Researcher: The target is Gar1, an H/ACA RNA-protein complex protein from a Candidatus Bathyarchaeota archaeon, and the binder is a nanobody.

Target sequence: MVTRKGGSIKKGSQVGTVSHISRSSGNLILESSRNAKIGETVFDYKGKRVGVVFDVFGPVNKPYASVRTRIKKPEHLIGAELYSGRGKSRT

Starting nanobody: QVQLQESGGGLVQAGGSLRLSCTYSGQTYSIFMLGWFRQAPGKERETVATIMENDRFTQYADAVKGRFTISRDNAKDTVYLEMNSLKPEDTAVYYCASRRESRGRNYFDNWGQGTQVTVSS

The predicted pose of the binder on its target:
Amino acid sequence: MVTRKGGSIKKGSQVGTVSHISRSSGNLILESSRNAKIGETVFDYKGKRVGVVFDVFGPVNKPYASVRTRIKKPEHLIGAELYSGRGKSRT
Amino acid sequence: QVQLQESGGGLVQAGGSLRLSCTYSGQTYSIFMLGWFRQAPGKERETVATIMENDRFTQYADAVKGRFTISRDNAKDTVYLEMNSLKPEDTAVYYCASRRESRGRNYFDNWGQGTQVTVSS
Repeated sequence: MVTRKGGSIKKGSQVGTVSHISRSSGNLILESSRNAKIGETVFDYKGKRVGVVFDVFGPVNKPYASVRTRIKKPEHLIGAELYSGRGKSRT
Repeated sequence: QVQLQESGGGLVQAGGSLRLSCTYSGQTYSIFMLGWFRQAPGKERETVATIMENDRFTQYADAVKGRFTISRDNAKDTVYLEMNSLKPEDTAVYYCASRRESRGRNYFDNWGQGTQVTVSS
């Protein structure tokens, strides 16, 4: 679980930005997801758990990712940046 | 299983335009992603353009940006490729393909038979 930057915490690598909600699955669809890894837990900027990377697809240079989430009103996440955890993403 | 059928290919003069259509059927829910691909003789198949389920998210190969437009009409279960300012280098068999979410990496699992596009100088 990532802790917030303002509390002298290490921030995780950005995984991507939520662009929309998939109509076929209800998953969050992320843009600019070069660091996304299937099965990886992702968090918002406050360190709240958002979900798990379900799929990575699209162009090799700028892939999309989908994130399975149980958040009830996921529309509020559109535009949010998501992170891989508290540490730097090397993957 | 999703079935795809391309149409609209043919012979066209350089600088000309064509519109390809791909009708898909057999889906049990919205198709997550569709794409157009092309393969010229002796070359690897390459991505031309992709479109996600909601029309807002398209991507294009650098070679076709500004000339080609992908779109879809979900009411007609059809995806289109408008090709303008065609060049001889665009000559290829063009394939329509679909992808489900949950196939991991960049993998399209249903393909059409292809339609030939020939651009003469």

How does it sit?

Modeller: Every structure and outcome here is computed, and none is measured. Numbering runs sequentially along each chain. Binder Phe32, Met33 and Met52 gather around target Phe57. In CDR2, Glu53 meets target Ser22 to Ser24. In CDR3, Arg99 pairs with target Asp55, while Glu101 hydrogen-bonds to target Ser22, Ser25, Asn27 and Ser66.

Researcher: In the first round, does R103L gain or lose affinity?

Modeller: It loses predicted affinity, so the start remains the running best. Binder Arg103 only grazes target Asp55, and the variant cannot be placed reliably, so contacts don't explain the loss.

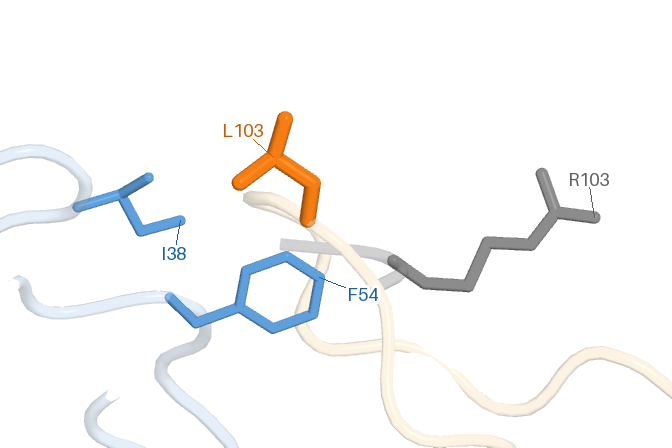
R103L laid onto the earlier pose near target Ile38 and Phe54, with the old side chain gray, the new one orange and target residues blue. Throughout, dashed lines are the polar contacts of just the one model drawn; only those that persist from model to model count as bonds in the text.

Researcher: What is the net effect of G104V+N106R?

Modeller: Essentially none is predicted, and neither substitution is kept. Binder Asn106 touches target Phe57 and hydrogen-bonds to the Gly58 backbone; arginine instead lies against target Ile38 and Asp55. Binder Gly104 hardly makes contact, and valine finds no lasting partner.

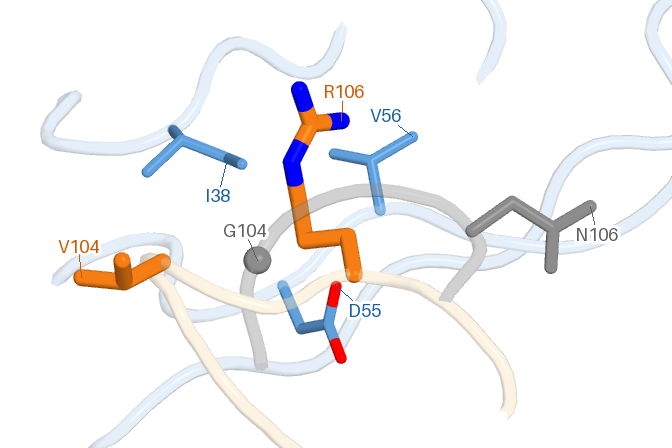
G104V+N106R near target Ile38, Asp55 and Val56, with the old binder laid onto the new pose.

Researcher: What is expected of Q59E+S102G?

Modeller: Improved binding is expected, making this the running best. Binder Glu59 keeps glutamine's contacts with target Pro59 and Tyr64 and adds a salt bridge to Lys62. Binder Gly102, like serine, bonds to target Asp55 through its backbone. This round alone cannot divide the credit.

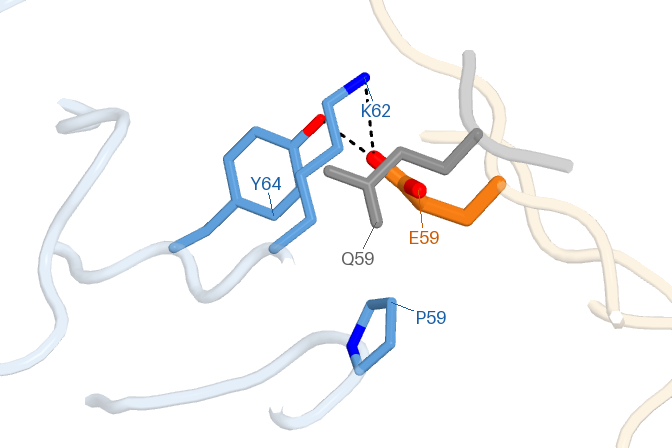
Q59E beside target Pro59, Lys62 and Tyr64.

Researcher: Does M33L+F57Y gain or lose affinity?

Modeller: It gains predicted affinity, and both carry forward. Yet binder Leu33 only brushes target Phe57, where methionine packed, and binder Tyr57 keeps target His20 but loses Ser19. The contacts leave the gain unexplained.

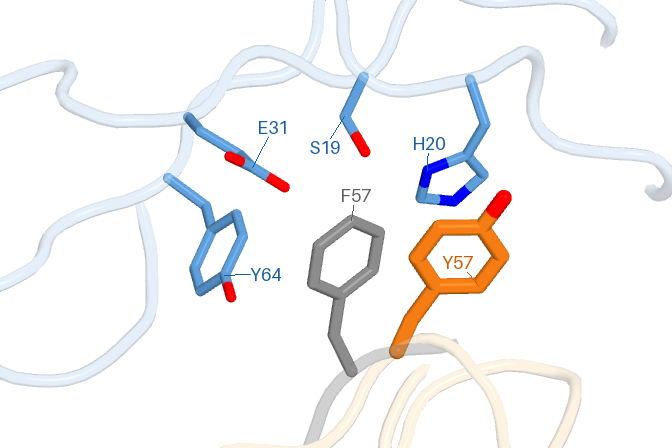
F57Y beside target Ser19, His20, Glu31 and Tyr64.

Researcher: What is the net effect of Y57K+E59L?

Modeller: A large predicted loss. Binder Lys57 trades packing on target His20 for a salt bridge with Glu31. Binder Leu59 still touches target Pro59 and Tyr64, but cannot pair with Lys62 or hydrogen-bond to Tyr64. The new bridge apparently cannot compensate.

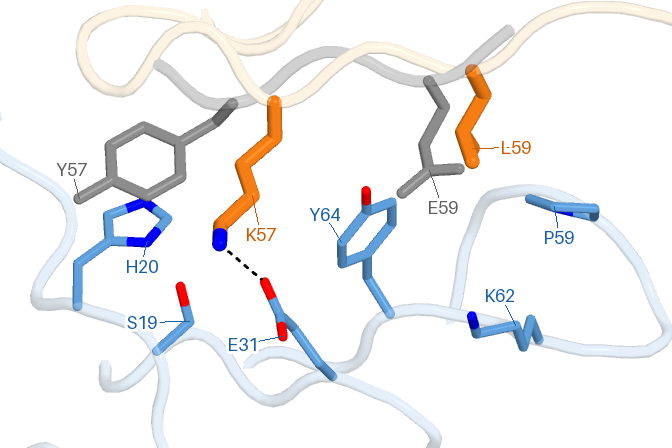
Y57K+E59L near target His20, Glu31, Lys62 and Tyr64.

Researcher: What should we expect from E101R?

Modeller: Much weaker predicted binding. Binder Glu101 hydrogen-bonds to target Ser25, Asn27 and Ser66, while the variant has no dependable pose. Those hydroxyl and amide groups probably suit a carboxylate better than a long, positive donor.

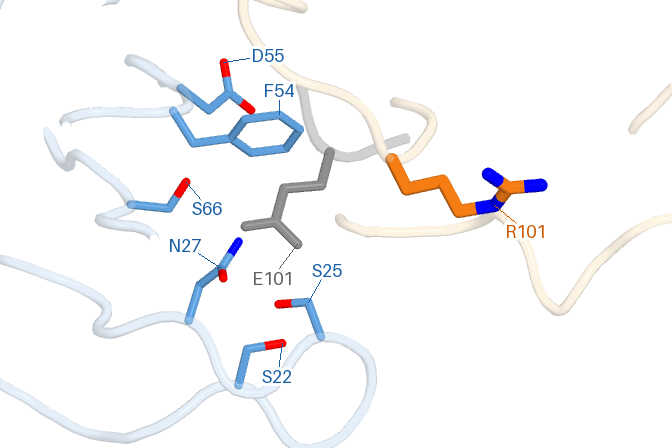
E101R laid onto the earlier pose near target Ser25, Asn27 and Ser66.

Researcher: Does affinity rise or fall with G102W?

Modeller: It is predicted to fall sharply. Binder Gly102 brings its backbone up to target Asp55, and with tryptophan no convincing placement emerges. The bulky ring may obstruct that approach.

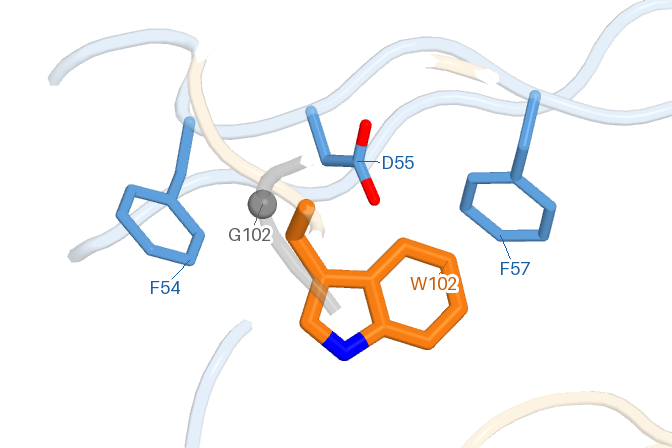
G102W laid onto the earlier pose near target Phe54, Asp55 and Phe57.

Researcher: What is the net effect of E53D?

Modeller: A large predicted gain, giving a new running best. Binder Asp53 preserves glutamate's hydrogen bonds along target Ser22 to Ser24 and adds packing on Ser22, while binder Asn54 gains contact with target His20. The same charge on a shorter side chain may let the loop nestle closer.

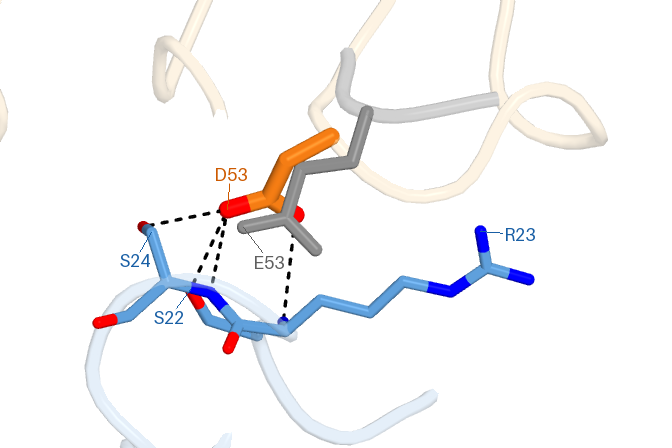
E53D beside target Ser22, Arg23 and Ser24.

Researcher: What is the expectation for Y57F+E59Q?

Modeller: Diminished binding is expected. Binder Phe57 still rests on target His20 but lacks the hydrogen bond that tyrosine now makes to the target's Ser19 backbone. Binder Gln59 gives up the salt bridge with target Lys62.

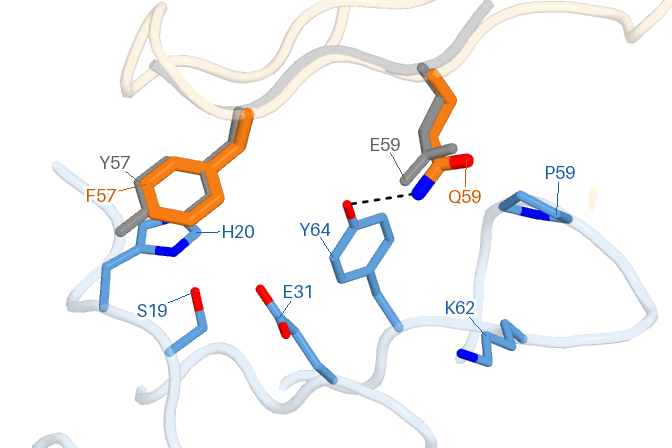
Y57F+E59Q near target Ser19, His20, Lys62 and Tyr64.

Researcher: Does E59Q alone gain or lose affinity?

Modeller: It loses a great deal of predicted affinity. Glutamine hydrogen-bonds to target Tyr64 and the Lys62 backbone but forms no salt bridge, suggesting that the charge matters. Since the previous pair fares less badly, binder Tyr57 has no clear advantage over phenylalanine.

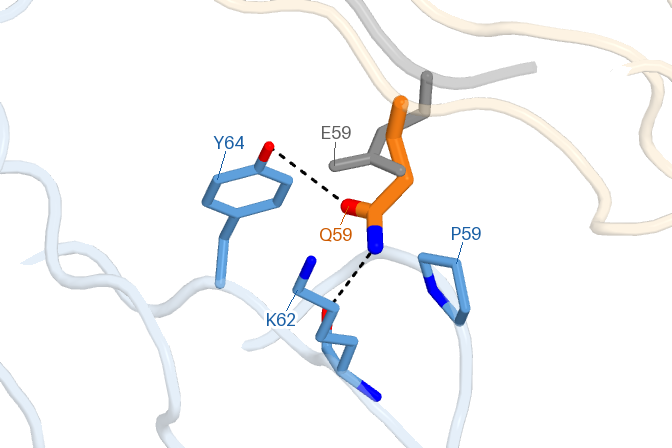
E59Q beside target Pro59, Lys62 and Tyr64.

Researcher: What does N54D do overall?

Modeller: It brings a predicted gain and joins the running best. Binder Asp54 keeps asparagine's contact with target His20 and adds a salt bridge to Arg23. Adding charge with little change in shape seems to pay, even though binder Arg56 now lies near that same arginine.

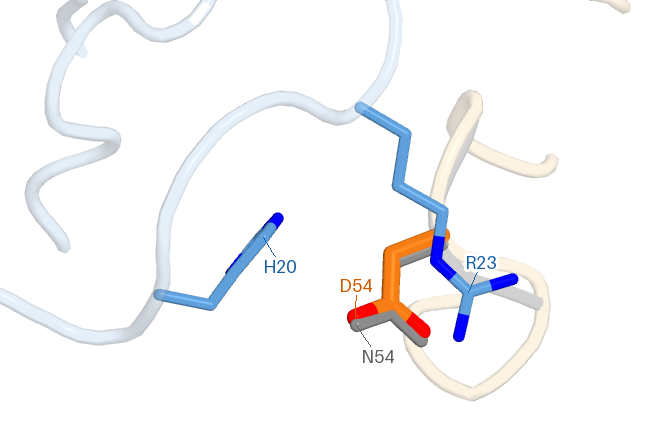
N54D beside target His20 and Arg23.

Researcher: What is expected of D53E+G102I?

Modeller: Greatly diminished predicted binding. Binder Glu53 loses aspartate's hold on target Ser22, and binder Ile102 loses the backbone bond to target Asp55, merely skimming Phe54. The salt bridge to target Arg23 also goes. Either substitution could be responsible.

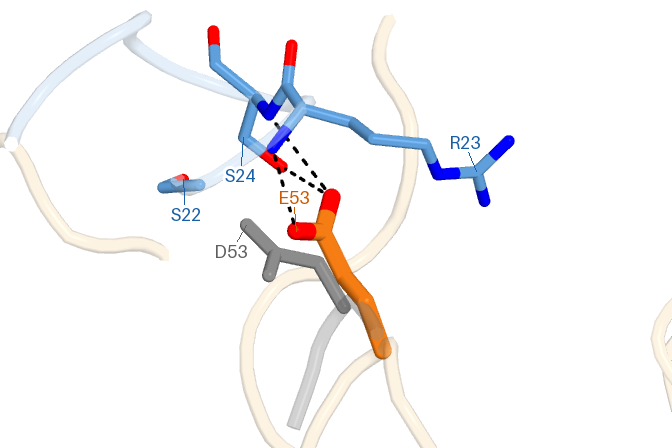
D53E beside target Ser22, Arg23 and Ser24.

Researcher: Does D53S raise or lower affinity?

Modeller: It lowers modelled affinity steeply. Aspartate engages target Ser22 to Ser24, whereas serine holds no consistent contact. Being small and polar seems insufficient; the site appears to prefer a carboxylate at aspartate's reach.

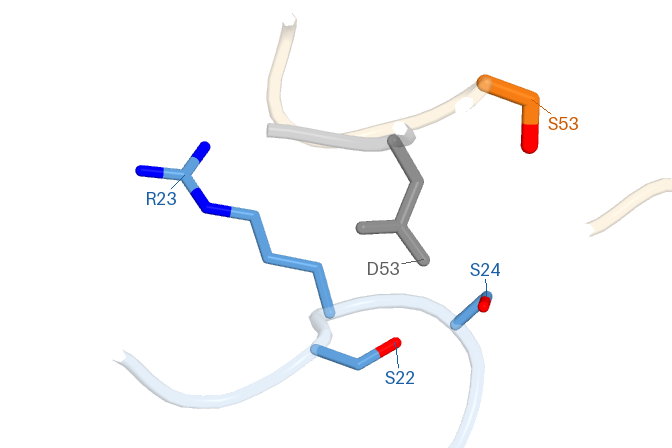
D53S beside target Ser22, Arg23 and Ser24.

Researcher: And the net effect of D54L?

Modeller: A large computed loss. Leucine still touches target Arg23, but the salt bridge and the contact with target His20 disappear, and binder Asp53 loses some packing. Hydrophobic contact seems a poor replacement for charge here.

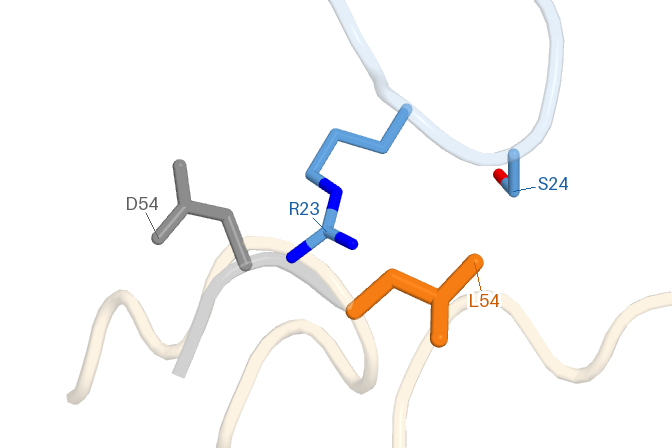
D54L near target Arg23 and Ser24, with the old binder laid onto the new pose.

Researcher: What should Y57F+E101S do?

Modeller: It is expected to weaken binding greatly. Binder Tyr57 rests on target His20 and binder Glu101 bonds to target Ser25, Asn27 and Ser66, but the variant's placement is too uncertain for comparison. Losing the glutamate is a plausible cause, though it isn't isolated.

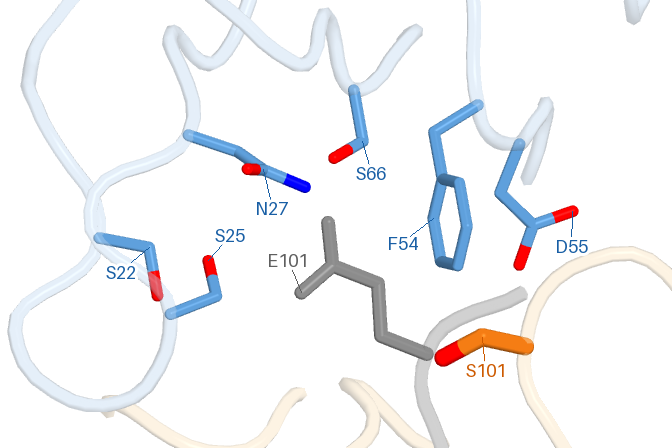
E101S near target Ser25, Asn27 and Ser66.

Researcher: Does G102S gain or lose affinity?

Modeller: It loses predicted affinity. The backbone bond to target Asp55 survives, but binder Asp53 loses some packing and binder Asp54 loses its bridge to target Arg23. Even a small side chain may shift how the nanobody sits.

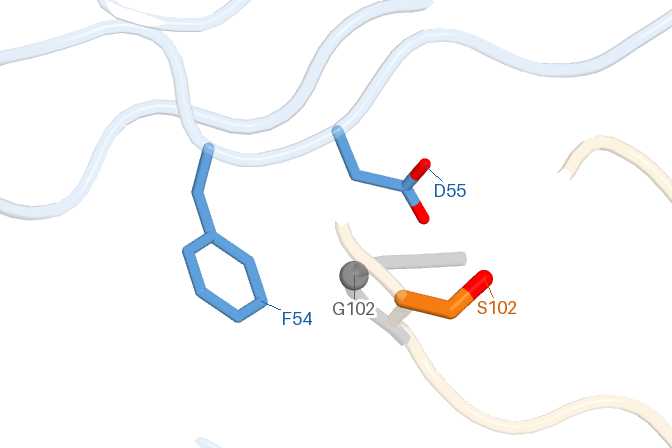
G102S beside target Phe54 and Asp55.

Researcher: What is the net result of G102R?

Modeller: A large predicted loss. Binder Arg102 retains the backbone bond to target Asp55, but binder Gly104 loses its own. Alongside serine, isoleucine and tryptophan, this suggests that the loop needs glycine's size or flexibility.

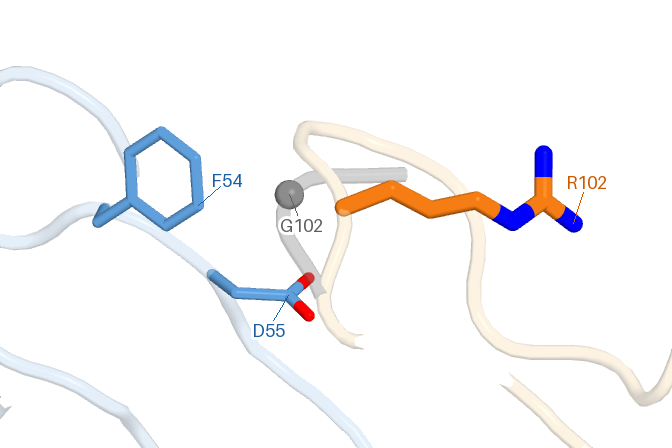
G102R beside target Phe54 and Asp55.

Researcher: What is expected from M52S+N106G?

Modeller: Much poorer predicted binding. Binder Met52 packs against target Phe57 and Tyr64, and binder Asn106 bonds to the target's Gly58 backbone. Neither smaller replacement maintains contact, probably for lack of reach, though their effects cannot be separated.

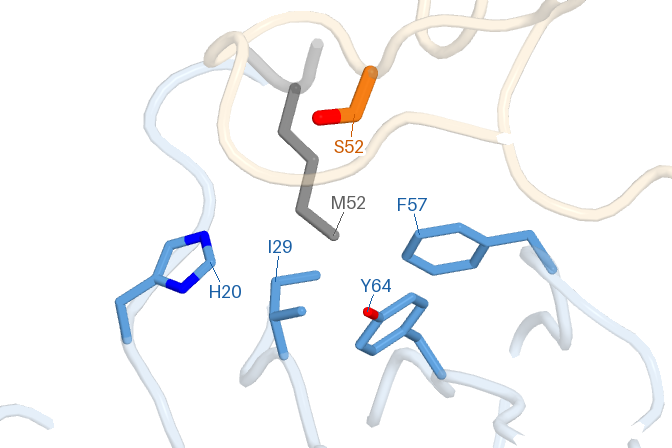
M52S near target His20, Ile29, Phe57 and Tyr64.

Researcher: Does F32S gain or lose affinity?

Modeller: Predicted affinity drops heavily. The binder's ring spans target Ile29 and Phe57, while serine reaches only the latter, likely leaving that hydrophobic patch poorly covered. Binder Asp53 and Asp54 also lose packing.

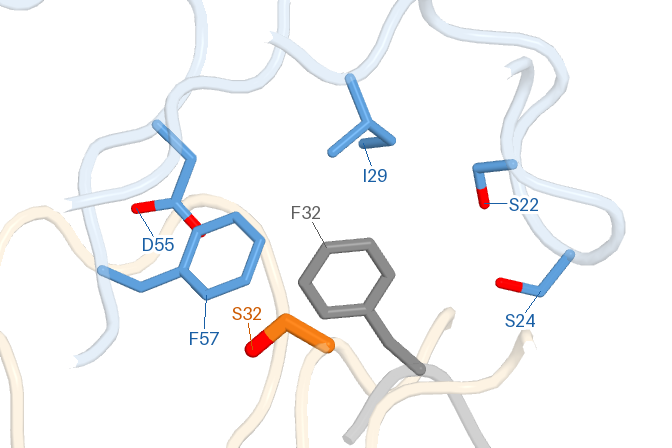
F32S near target Ile29 and Phe57.

Researcher: Which design is best overall?

Modeller: The one carrying M33L+E53D+N54D+F57Y+Q59E+S102G, which is predicted to bind far better than the start.

Its sequence: QVQLQESGGGLVQAGGSLRLSCTYSGQTYSIFLLGWFRQAPGKERETVATIMDDDRYTEYADAVKGRFTISRDNAKDTVYLEMNSLKPEDTAVYYCASRREGRGRNYFDNWGQGTQVTVSS

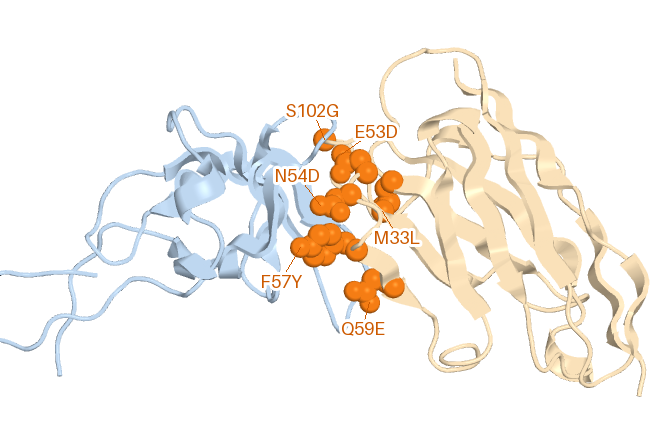
The final complex, with the target pale blue, the binder pale orange and side chains that differ from the start as orange spheres.

Researcher: What does this target want from a binder?

Modeller: The predictions favor well-placed acidic side chains around a hydrophobic center. On the binder, that means Asp53 for target Ser22 to Ser24, Asp54 for target Arg23, Glu59 for target Lys62 and Tyr64, and Glu101 for target Ser25, Asn27 and Ser66. Binder Phe32, and probably Met52, supply nonpolar bulk over target Phe57. Binder Gly102 offers its backbone to target Asp55, which also pairs with binder Arg99, a position never varied. The predictions disfavor neutralizing those acids, putting arginine at binder position 101, shrinking the central hydrophobic residues to serine, adding a side chain at 102, or replacing Arg103 with leucine.